# Fitting a nanobody to an actinomycete protein

A loop proline, flanked by charged residues and lying beside a valine-rich strand, marks the site studied here. It belongs to the target, a pyridoxamine 5'-phosphate oxidase N-terminal domain-containing protein from Actinomycetota. The binder is a 120-residue nanobody.

Target sequence: MIDDTVKQLAQQPNFAALSTLMPDGRPQTHVMWVDADDEHLIINTELHRQKARNVERDPRVTVTVIDRENPYHYAEVRGHVVEVVRGDEARAHIDQLSQKYFGQDYDPANIQTERVILRIQPDEVHVR

Starting nanobody: EVQLVESGGGLVQPGGSLTLSCAASGFTDTKGYSAWYRQAPGKKRELVAGINRDGRKFYDDSVKGRFTISRDNAKNSVYLQMNSLRAEDTAVYYCARMWNLGSRGMRLVWGQGTLVTVSS

Here is the predicted structure of the unmutated complex.
């Protein structure tokens, strides 16, 4: 079971900083939409993006989810990607995220390749 | 179909050594992310050591300096050399490998596990 505070922060329309490892070991960090279920943090991205290639090589990640109403309240989650999901599930999920953040389905004109879901197993959690 | 089979577990005294092996079949990518996890009774499965596609190795702090992961691409096998074993290393050890499913994505695949018991 994922930590309750992590789940709550991730299921609300807060932003997350996702850090992945570049080939040389340096971190790459981007601000992302985020989601969660009972077991995993969930990130949706595109297959061609560097972060997707990074996790294929080395699945260790950090996700920091920041409460947008109180930025001193956040959860740092150190974890690893256990699954990368392609196809219809990932395509439907970006619409769900777009509804959460923008109140409408995702604009397909912004899709360059293919949406993918990263399922992230938490290893270590630090909540502020 | 893909399969991972662990071997090399057993009973060993504190301070002893064991080598675990993970033989893979059905994986066409012999360099995919591979790792060893362990699960002690009543505890969650935890990462012990991993080796990524580029050959970079990483270890949980509790085993660093005592355990070494390695990969033999020709044999499609991954190994865990365990030295200076302690009672707290007692667990079922599982190997895992990221399986590339092509258009369906990727997922971590698990072996059946091999028991390591460290006891006097």
């Amino acid at each position: 079971m994922i930590d309750d505070t992590v789940k709550q922060l991730a299921q609300q329309p807060n932003f997350a900083a996702l850090s992945t490892l570049m080939p040389d070991g340096r971190p790459q960090t981007h601000v992302m939409w985020v989601d969660a279920d009972d077991e995993h943090l969930i990130i949706n991205t595109e297959l061609h993006r560097q972060k997707a290639r990074n996790v294929e090589r080395d699945p260790r990640v950090t996700v920091t989810v920041i409460d947008r109403e109180n930025p001193y309240h956040y959860a740092e989650v150190r974890g690893h990607v256990v699954e990368v999901v392609r196809g219809d599930e990932a395509r439907a999920h970006i619409d769900q995220l777009s509804q959460k953040y923008f109140g409408q389905d995702y604009d397909p004109a912004n899709i360059q390749t293919e949406r993918v879901i990263l399922r992230i197993q938490p290893d270590e959690v630090h909540v502020r | 179909e893909v399969q991972l089979v662990e071997s090399g577990g057993g009973l060993v005294q504190p301070g002893g050594s064991l080598t675990l092996s993970c033989a893979a079949s059905g994986f066409t990518d012999t360099k995919g992310y591979s790792a060893w996890y362990r699960q002690a009774p009543g505890k969650k499965r935890e990462l012990v050591a991993g080796i990524n596609r580029d050959g970079r190795k990483f270890y949980d702090d509790s085993v660093k300096g005592r355990f070494t992961i390695s990969r033999d691409n020709a044999k499609n096998s991954v190994y865990l050399q365990m030295n200076s074993l302690r009672a707290e290393d007692t667990a079922v050890y599982y190997c895992a490998r990221m399986w590339n499913l092509g258009s369906r994505g990727m997922r971590l695949v698990w072996g059946q596990g091999t028991l390591v018991t460290v006891s006097s």

Numbering runs sequentially along each chain and follows no antibody scheme. At the start, the binder's Tyr33 rests on that proline, Pro59, while CDR2 meets target Arg57, Asp58 and Arg60, and CDR3 pairs with the target backbone at Val82 and Val84. Each round mutates the best design so far, called the baseline. All structures and binding outcomes here are computed predictions, not measurements.

1. Would you predict Gly105Ala to be beneficial, detrimental or neutral? Detrimental, so the baseline stays. The CDR3 glycine only grazes target Val84 and Arg86, whereas alanine leans on Arg86. A backbone hydrogen bond to that arginine passes from binder Gly102 to Ser103, and binder Arg104 gains a salt bridge with target Glu56. Even a methyl group seems to rearrange the loop, at a cost the new contacts do not repay.

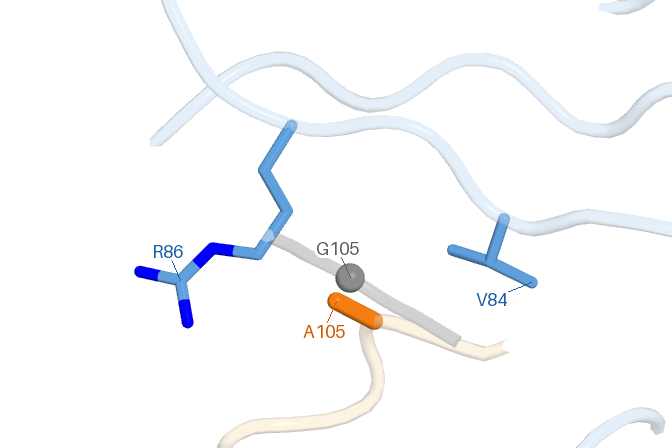
Gly105Ala beside target Val84 and Arg86, with the old residue gray, the new side chain orange and the target residues blue. Throughout, dashed lines are the polar contacts of just the one model drawn; a bond that most other predictions lack is treated as absent in the text.

2. What does Met98Val+Arg107Ile do to the modelled strength of the complex? It weakens it greatly, and the pair is dropped. The original CDR3 residues brush the target strand, Met98 at Val81 and Val82, Arg107 at Val82 and Glu83. The variant cannot be placed reliably on the target, so contacts offer no explanation, and neither mutation can be blamed alone.

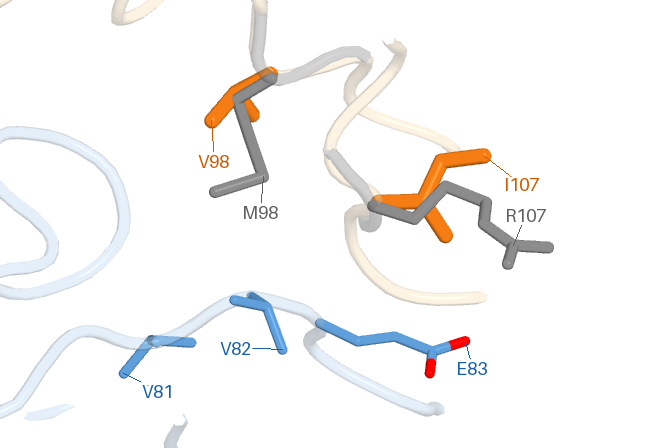
Met98Val+Arg107Ile laid onto the earlier design's pose, near target Val81, Val82 and Glu83.

3. What affinity change is expected for Met98Trp+Met106Leu? An increase, and this variant becomes the baseline. Where methionine hardly reached the target, Trp98 lies against Pro59, Val81, Val82 and Glu83 and hydrogen-bonds to the backbone of Val55 and Glu56. Binder Leu106 keeps methionine's contacts with target Glu56 and Val84, while binder Asp54 loses its salt bridge to target Arg57. The broad indole ring plausibly supplies the gain, though the two mutations are not tested separately.

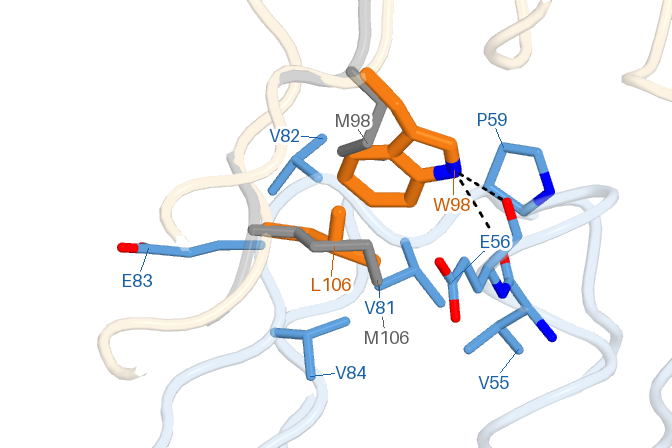
Met98Trp+Met106Leu among target Val55, Glu56, Pro59 and Val81 through Val84.

4. Relative to the baseline, is Phe58Trp+Leu108Tyr predicted to bind more tightly or more loosely? Much more loosely, so neither mutation stays. In CDR2, Trp58 keeps phenylalanine's contact with target Arg60 but not with target Asp58. In CDR3, Tyr108 still touches target Val82 but loses the backbone hydrogen bond to it, and the one between binder Arg104 and target Arg86 also disappears. Added bulk may be prying CDR3 off the strand.

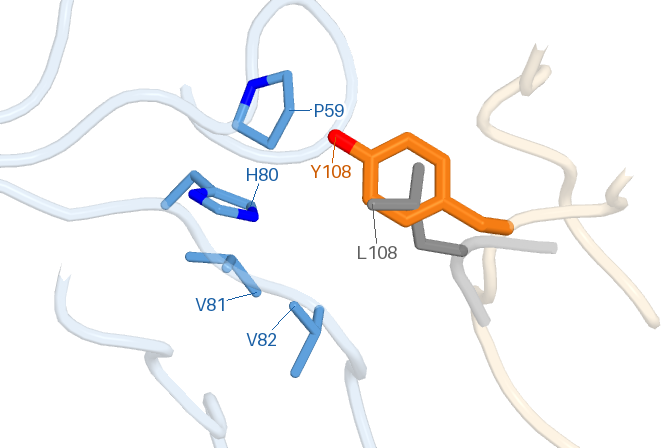
Leu108Tyr with target Pro59, His80, Val81 and Val82.

5. Suppose you need a predicted binder at least as good as the baseline: does Asn52Ala clear that bar? Yes, it roughly matches it, though a tie leaves the baseline unchanged. Both side chains sit against target Arg57, suggesting that this CDR2 amide is dispensable. The variant also has binder Arg56 close to target Arg60, a pairing of like charges.

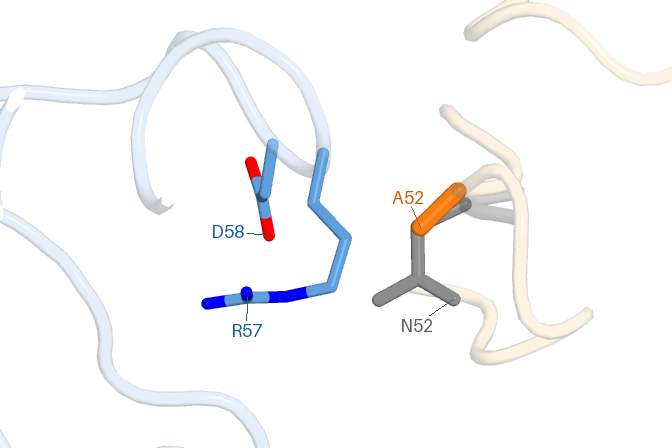
Asn52Ala next to target Arg57 and Asp58.

6. Might Tyr33Ser make the nanobody a weaker binder? Yes, far weaker in the prediction, so tyrosine stays. Its ring in CDR1 covers target Pro59, and with serine no dependable bound arrangement emerges. Aromatic faces stack well on proline, and serine is probably too small to stand in.

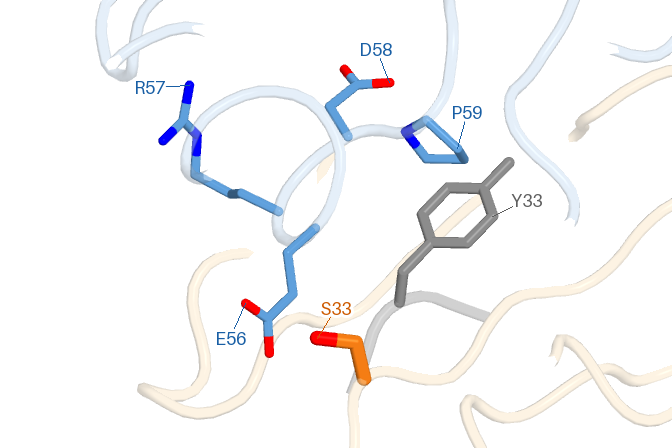
Tyr33Ser with target Glu56, Arg57, Asp58 and Pro59.

7. Which word fits the predicted effect of Tyr33Lys+Trp98Tyr: beneficial, detrimental or neutral? Strongly detrimental, and both are discarded. The pair replaces two binder rings that touch target Pro59, and the variant finds no convincing position. Lysine lacks a flat face and tyrosine may not reproduce tryptophan's hydrogen bonding, but their shares of the loss are unknown.

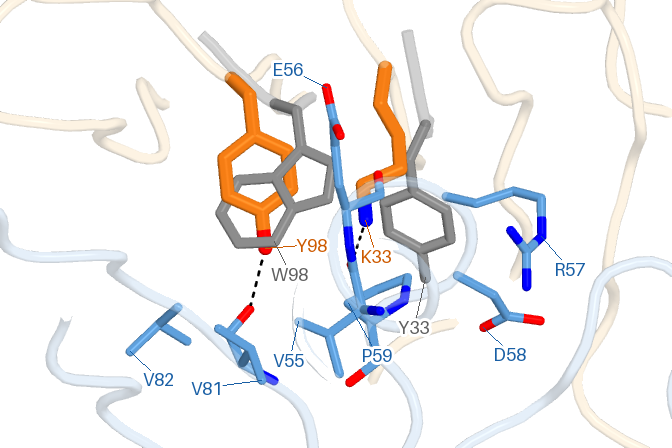
Tyr33Lys+Trp98Tyr with target Val55 through Pro59, Val81 and Val82.

8. How does Asn100Asp+Arg104Lys alter the computed strength of the complex? Not notably, and the baseline stands. In CDR3, Asn100 only skims target Glu56, and aspartate makes no lasting contact. Lys104 preserves arginine's hydrogen bond with target Arg86. That bond joins the two backbones, which likely explains why the side chain can change.

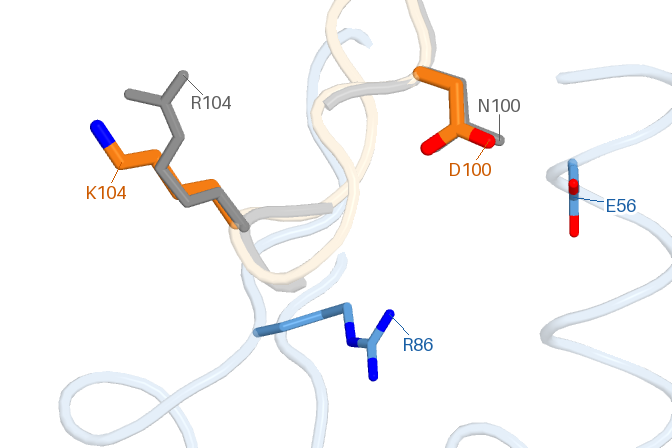
Asn100Asp+Arg104Lys near target Glu56 and Arg86.

9. What is the expected change in affinity for Asn52Ala+Arg56Gly? An increase, and both mutations enter the baseline. Binder Ala52 still meets target Arg57. Binder Arg56 lightly touched target Pro23 and Asp24, whereas glycine grazes Arg57, and binder Asp54 regains its salt bridge to that residue. Since Asn52Ala alone is neutral, Arg56Gly appears to make the difference, perhaps by removing a positive charge near the target's arginines or by letting CDR2 turn more freely.

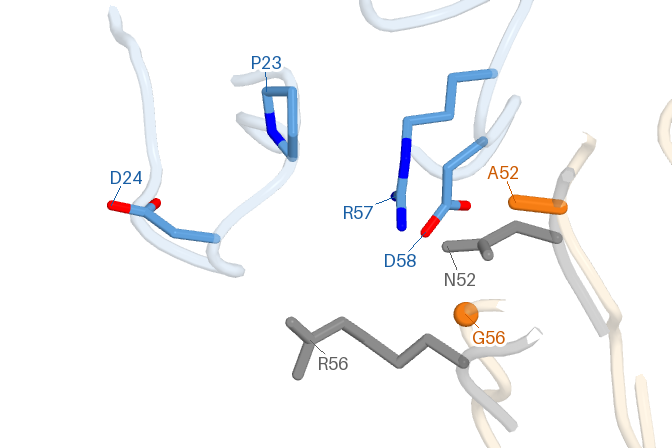
Asn52Ala+Arg56Gly with target Pro23, Asp24, Arg57 and Asp58.

10. Is Ser103Gly+Leu106Ile modelled as a tighter or a looser binder than the baseline? A far looser one, and it is set aside. Binder Ser103 has only fleeting contact with target Arg86 and Gly87, while Leu106 nestles against target Glu56 and Val84 and pairs with the latter's backbone. The variant yields no trustworthy complex, so extra loop flexibility and altered side-chain shape both remain possible causes.

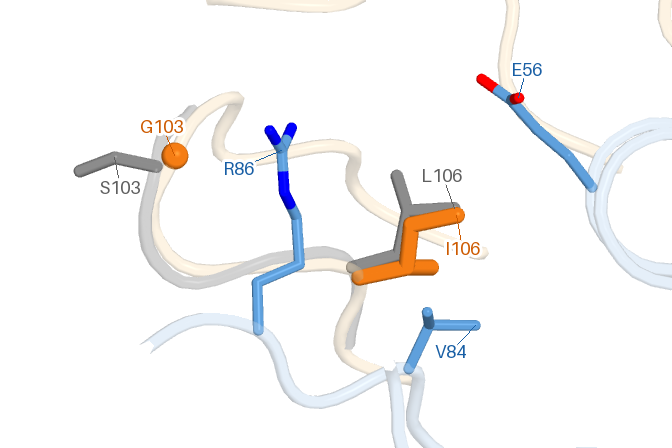
Ser103Gly+Leu106Ile near target Glu56, Val84 and Arg86.

11. If predicted binding must at least equal the baseline's, does Phe58His qualify? Yes, it surpasses the baseline and takes its place. Phenylalanine lay against target Asp58 and Arg60; histidine keeps the Arg60 contact and adds a hydrogen bond to it. Binder Tyr33 also gains contact with target Arg57. A compact ring able to accept a hydrogen bond seems better suited to this polar patch.

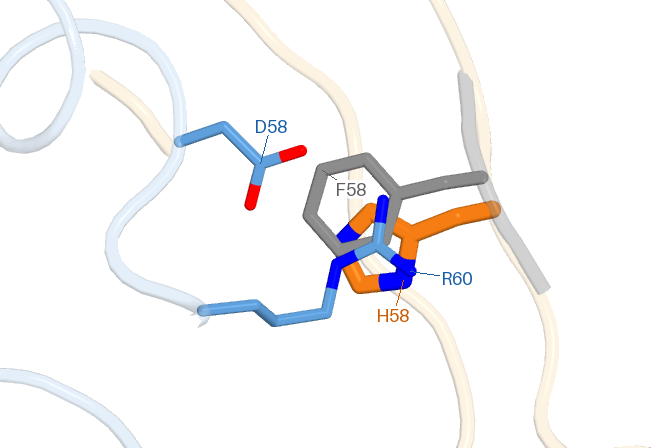
Binder Phe58His beside target Asp58 and Arg60.

12. Could you say whether Leu106Ile weakens predicted binding? It does, so leucine stays. Isoleucine retains the contacts with target Glu56 and Val84, backbone bond included, and the losses appear elsewhere. Binder Trp98 gives up its hydrogen bond to target Val55 and its packing against Glu56, and binder Tyr33 leaves target Arg57. Branching next to the backbone may nudge the surrounding interface out of place.

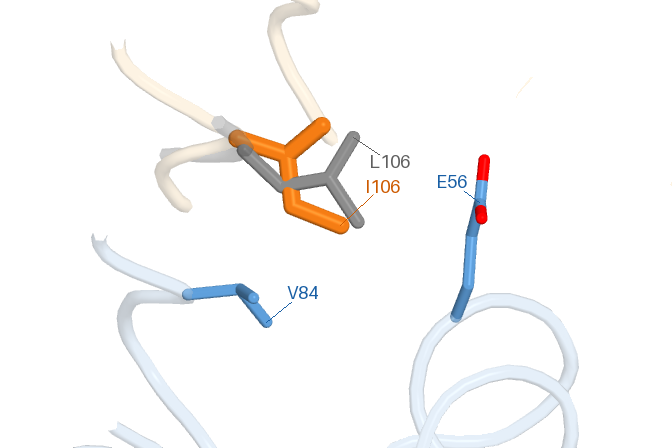
Leu106Ile with target Glu56 and Val84.

13. Beneficial, detrimental or neutral: what is the prediction for Tyr33Leu+Gly105Asp? Severely detrimental, and the baseline holds. Binder Tyr33 spans target Arg57, Asp58 and Pro59, and binder Gly105 just reaches target Val84 and Arg86. The variant has no reliable placement. Rounds 1 and 6 suggest that either losing the ring or replacing the glycine could contribute.

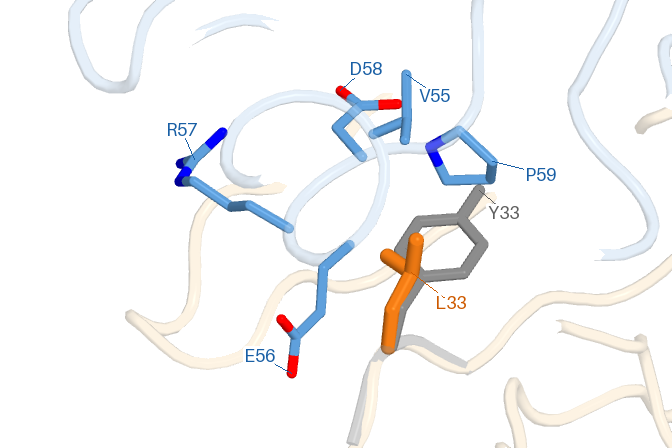
Tyr33Leu laid onto the earlier design's pose, with target Val55 through Pro59.

14. What happens to the predicted strength of the complex with Asp54Thr+Gly105Gln? It falls sharply, and neither mutation is kept. Uncharged threonine cannot replace binder Asp54 in its salt bridge with target Arg57, and glutamine adds bulk where glycine skirts target Val84 and Arg86. With no credible bound structure for the variant, both explanations are tentative.

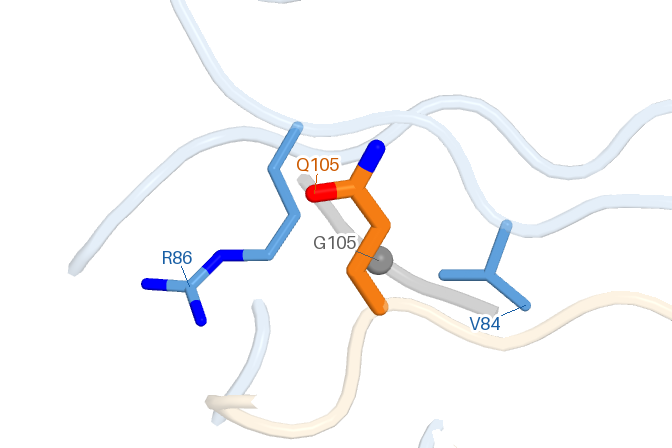
Gly105Gln beside target Val84 and Arg86.

15. What shift in affinity should we expect from Tyr33Trp+Arg107Lys? None to speak of, so the baseline remains. Binder Trp33 covers target Arg57, Asp58 and Pro59 as tyrosine does, consistent with a preference for an aromatic ring. Binder Lys107 loses arginine's salt bridge with target Glu83 and only brushes the strand. Either that bridge matters little or tryptophan offsets its loss.

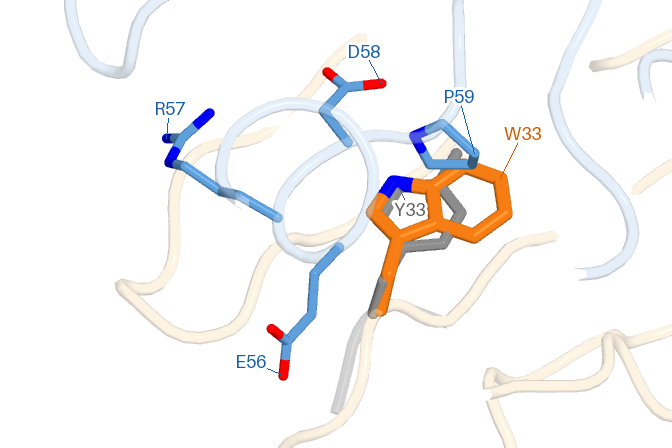
Tyr33Trp with target Glu56, Arg57, Asp58 and Pro59.

The best design overall comes from round 11 and carries Asn52Ala+Arg56Gly+Phe58His+Met98Trp+Met106Leu. It ranks far above the start, and its interface is predicted with confidence.

Final nanobody: EVQLVESGGGLVQPGGSLTLSCAASGFTDTKGYSAWYRQAPGKKRELVAGIARDGGKHYDDSVKGRFTISRDNAKNSVYLQMNSLRAEDTAVYYCARWWNLGSRGLRLVWGQGTLVTVSS

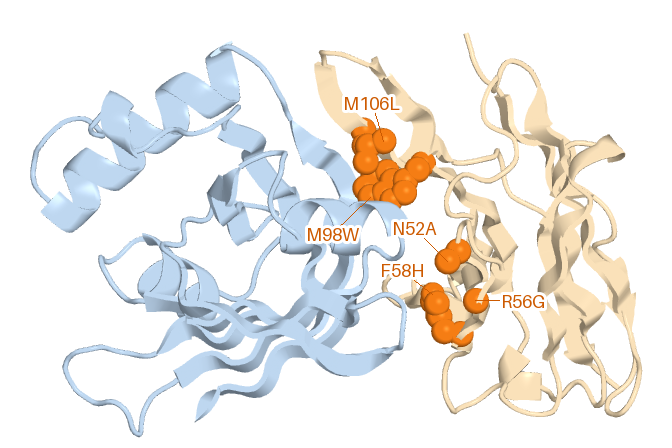
The whole final complex, with the target pale blue, the binder pale orange and the side chains that differ from the start as orange spheres.

The predictions favor a binder that sets aromatic rings around target Pro59: tyrosine, or perhaps tryptophan, at position 33, and tryptophan at 98, where it also reaches the target's helix backbone and strand. Facing target Arg57 and Arg60, they favor a CDR2 with acidic Asp54, hydrogen-bonding His58 and glycine rather than arginine at 56, while alanine suffices at 52.

Along target Val82 to Arg86, the favored designs keep backbone hydrogen bonds from binder positions 104, 106 and 108, with leucines at the last two and glycine at 105. The clearest things to avoid in the binder are a small polar residue at 33, a side chain at 105 and isoleucine at 106. Enlarging 58 and 108 together is also disfavored, though the cost of each alone is unknown.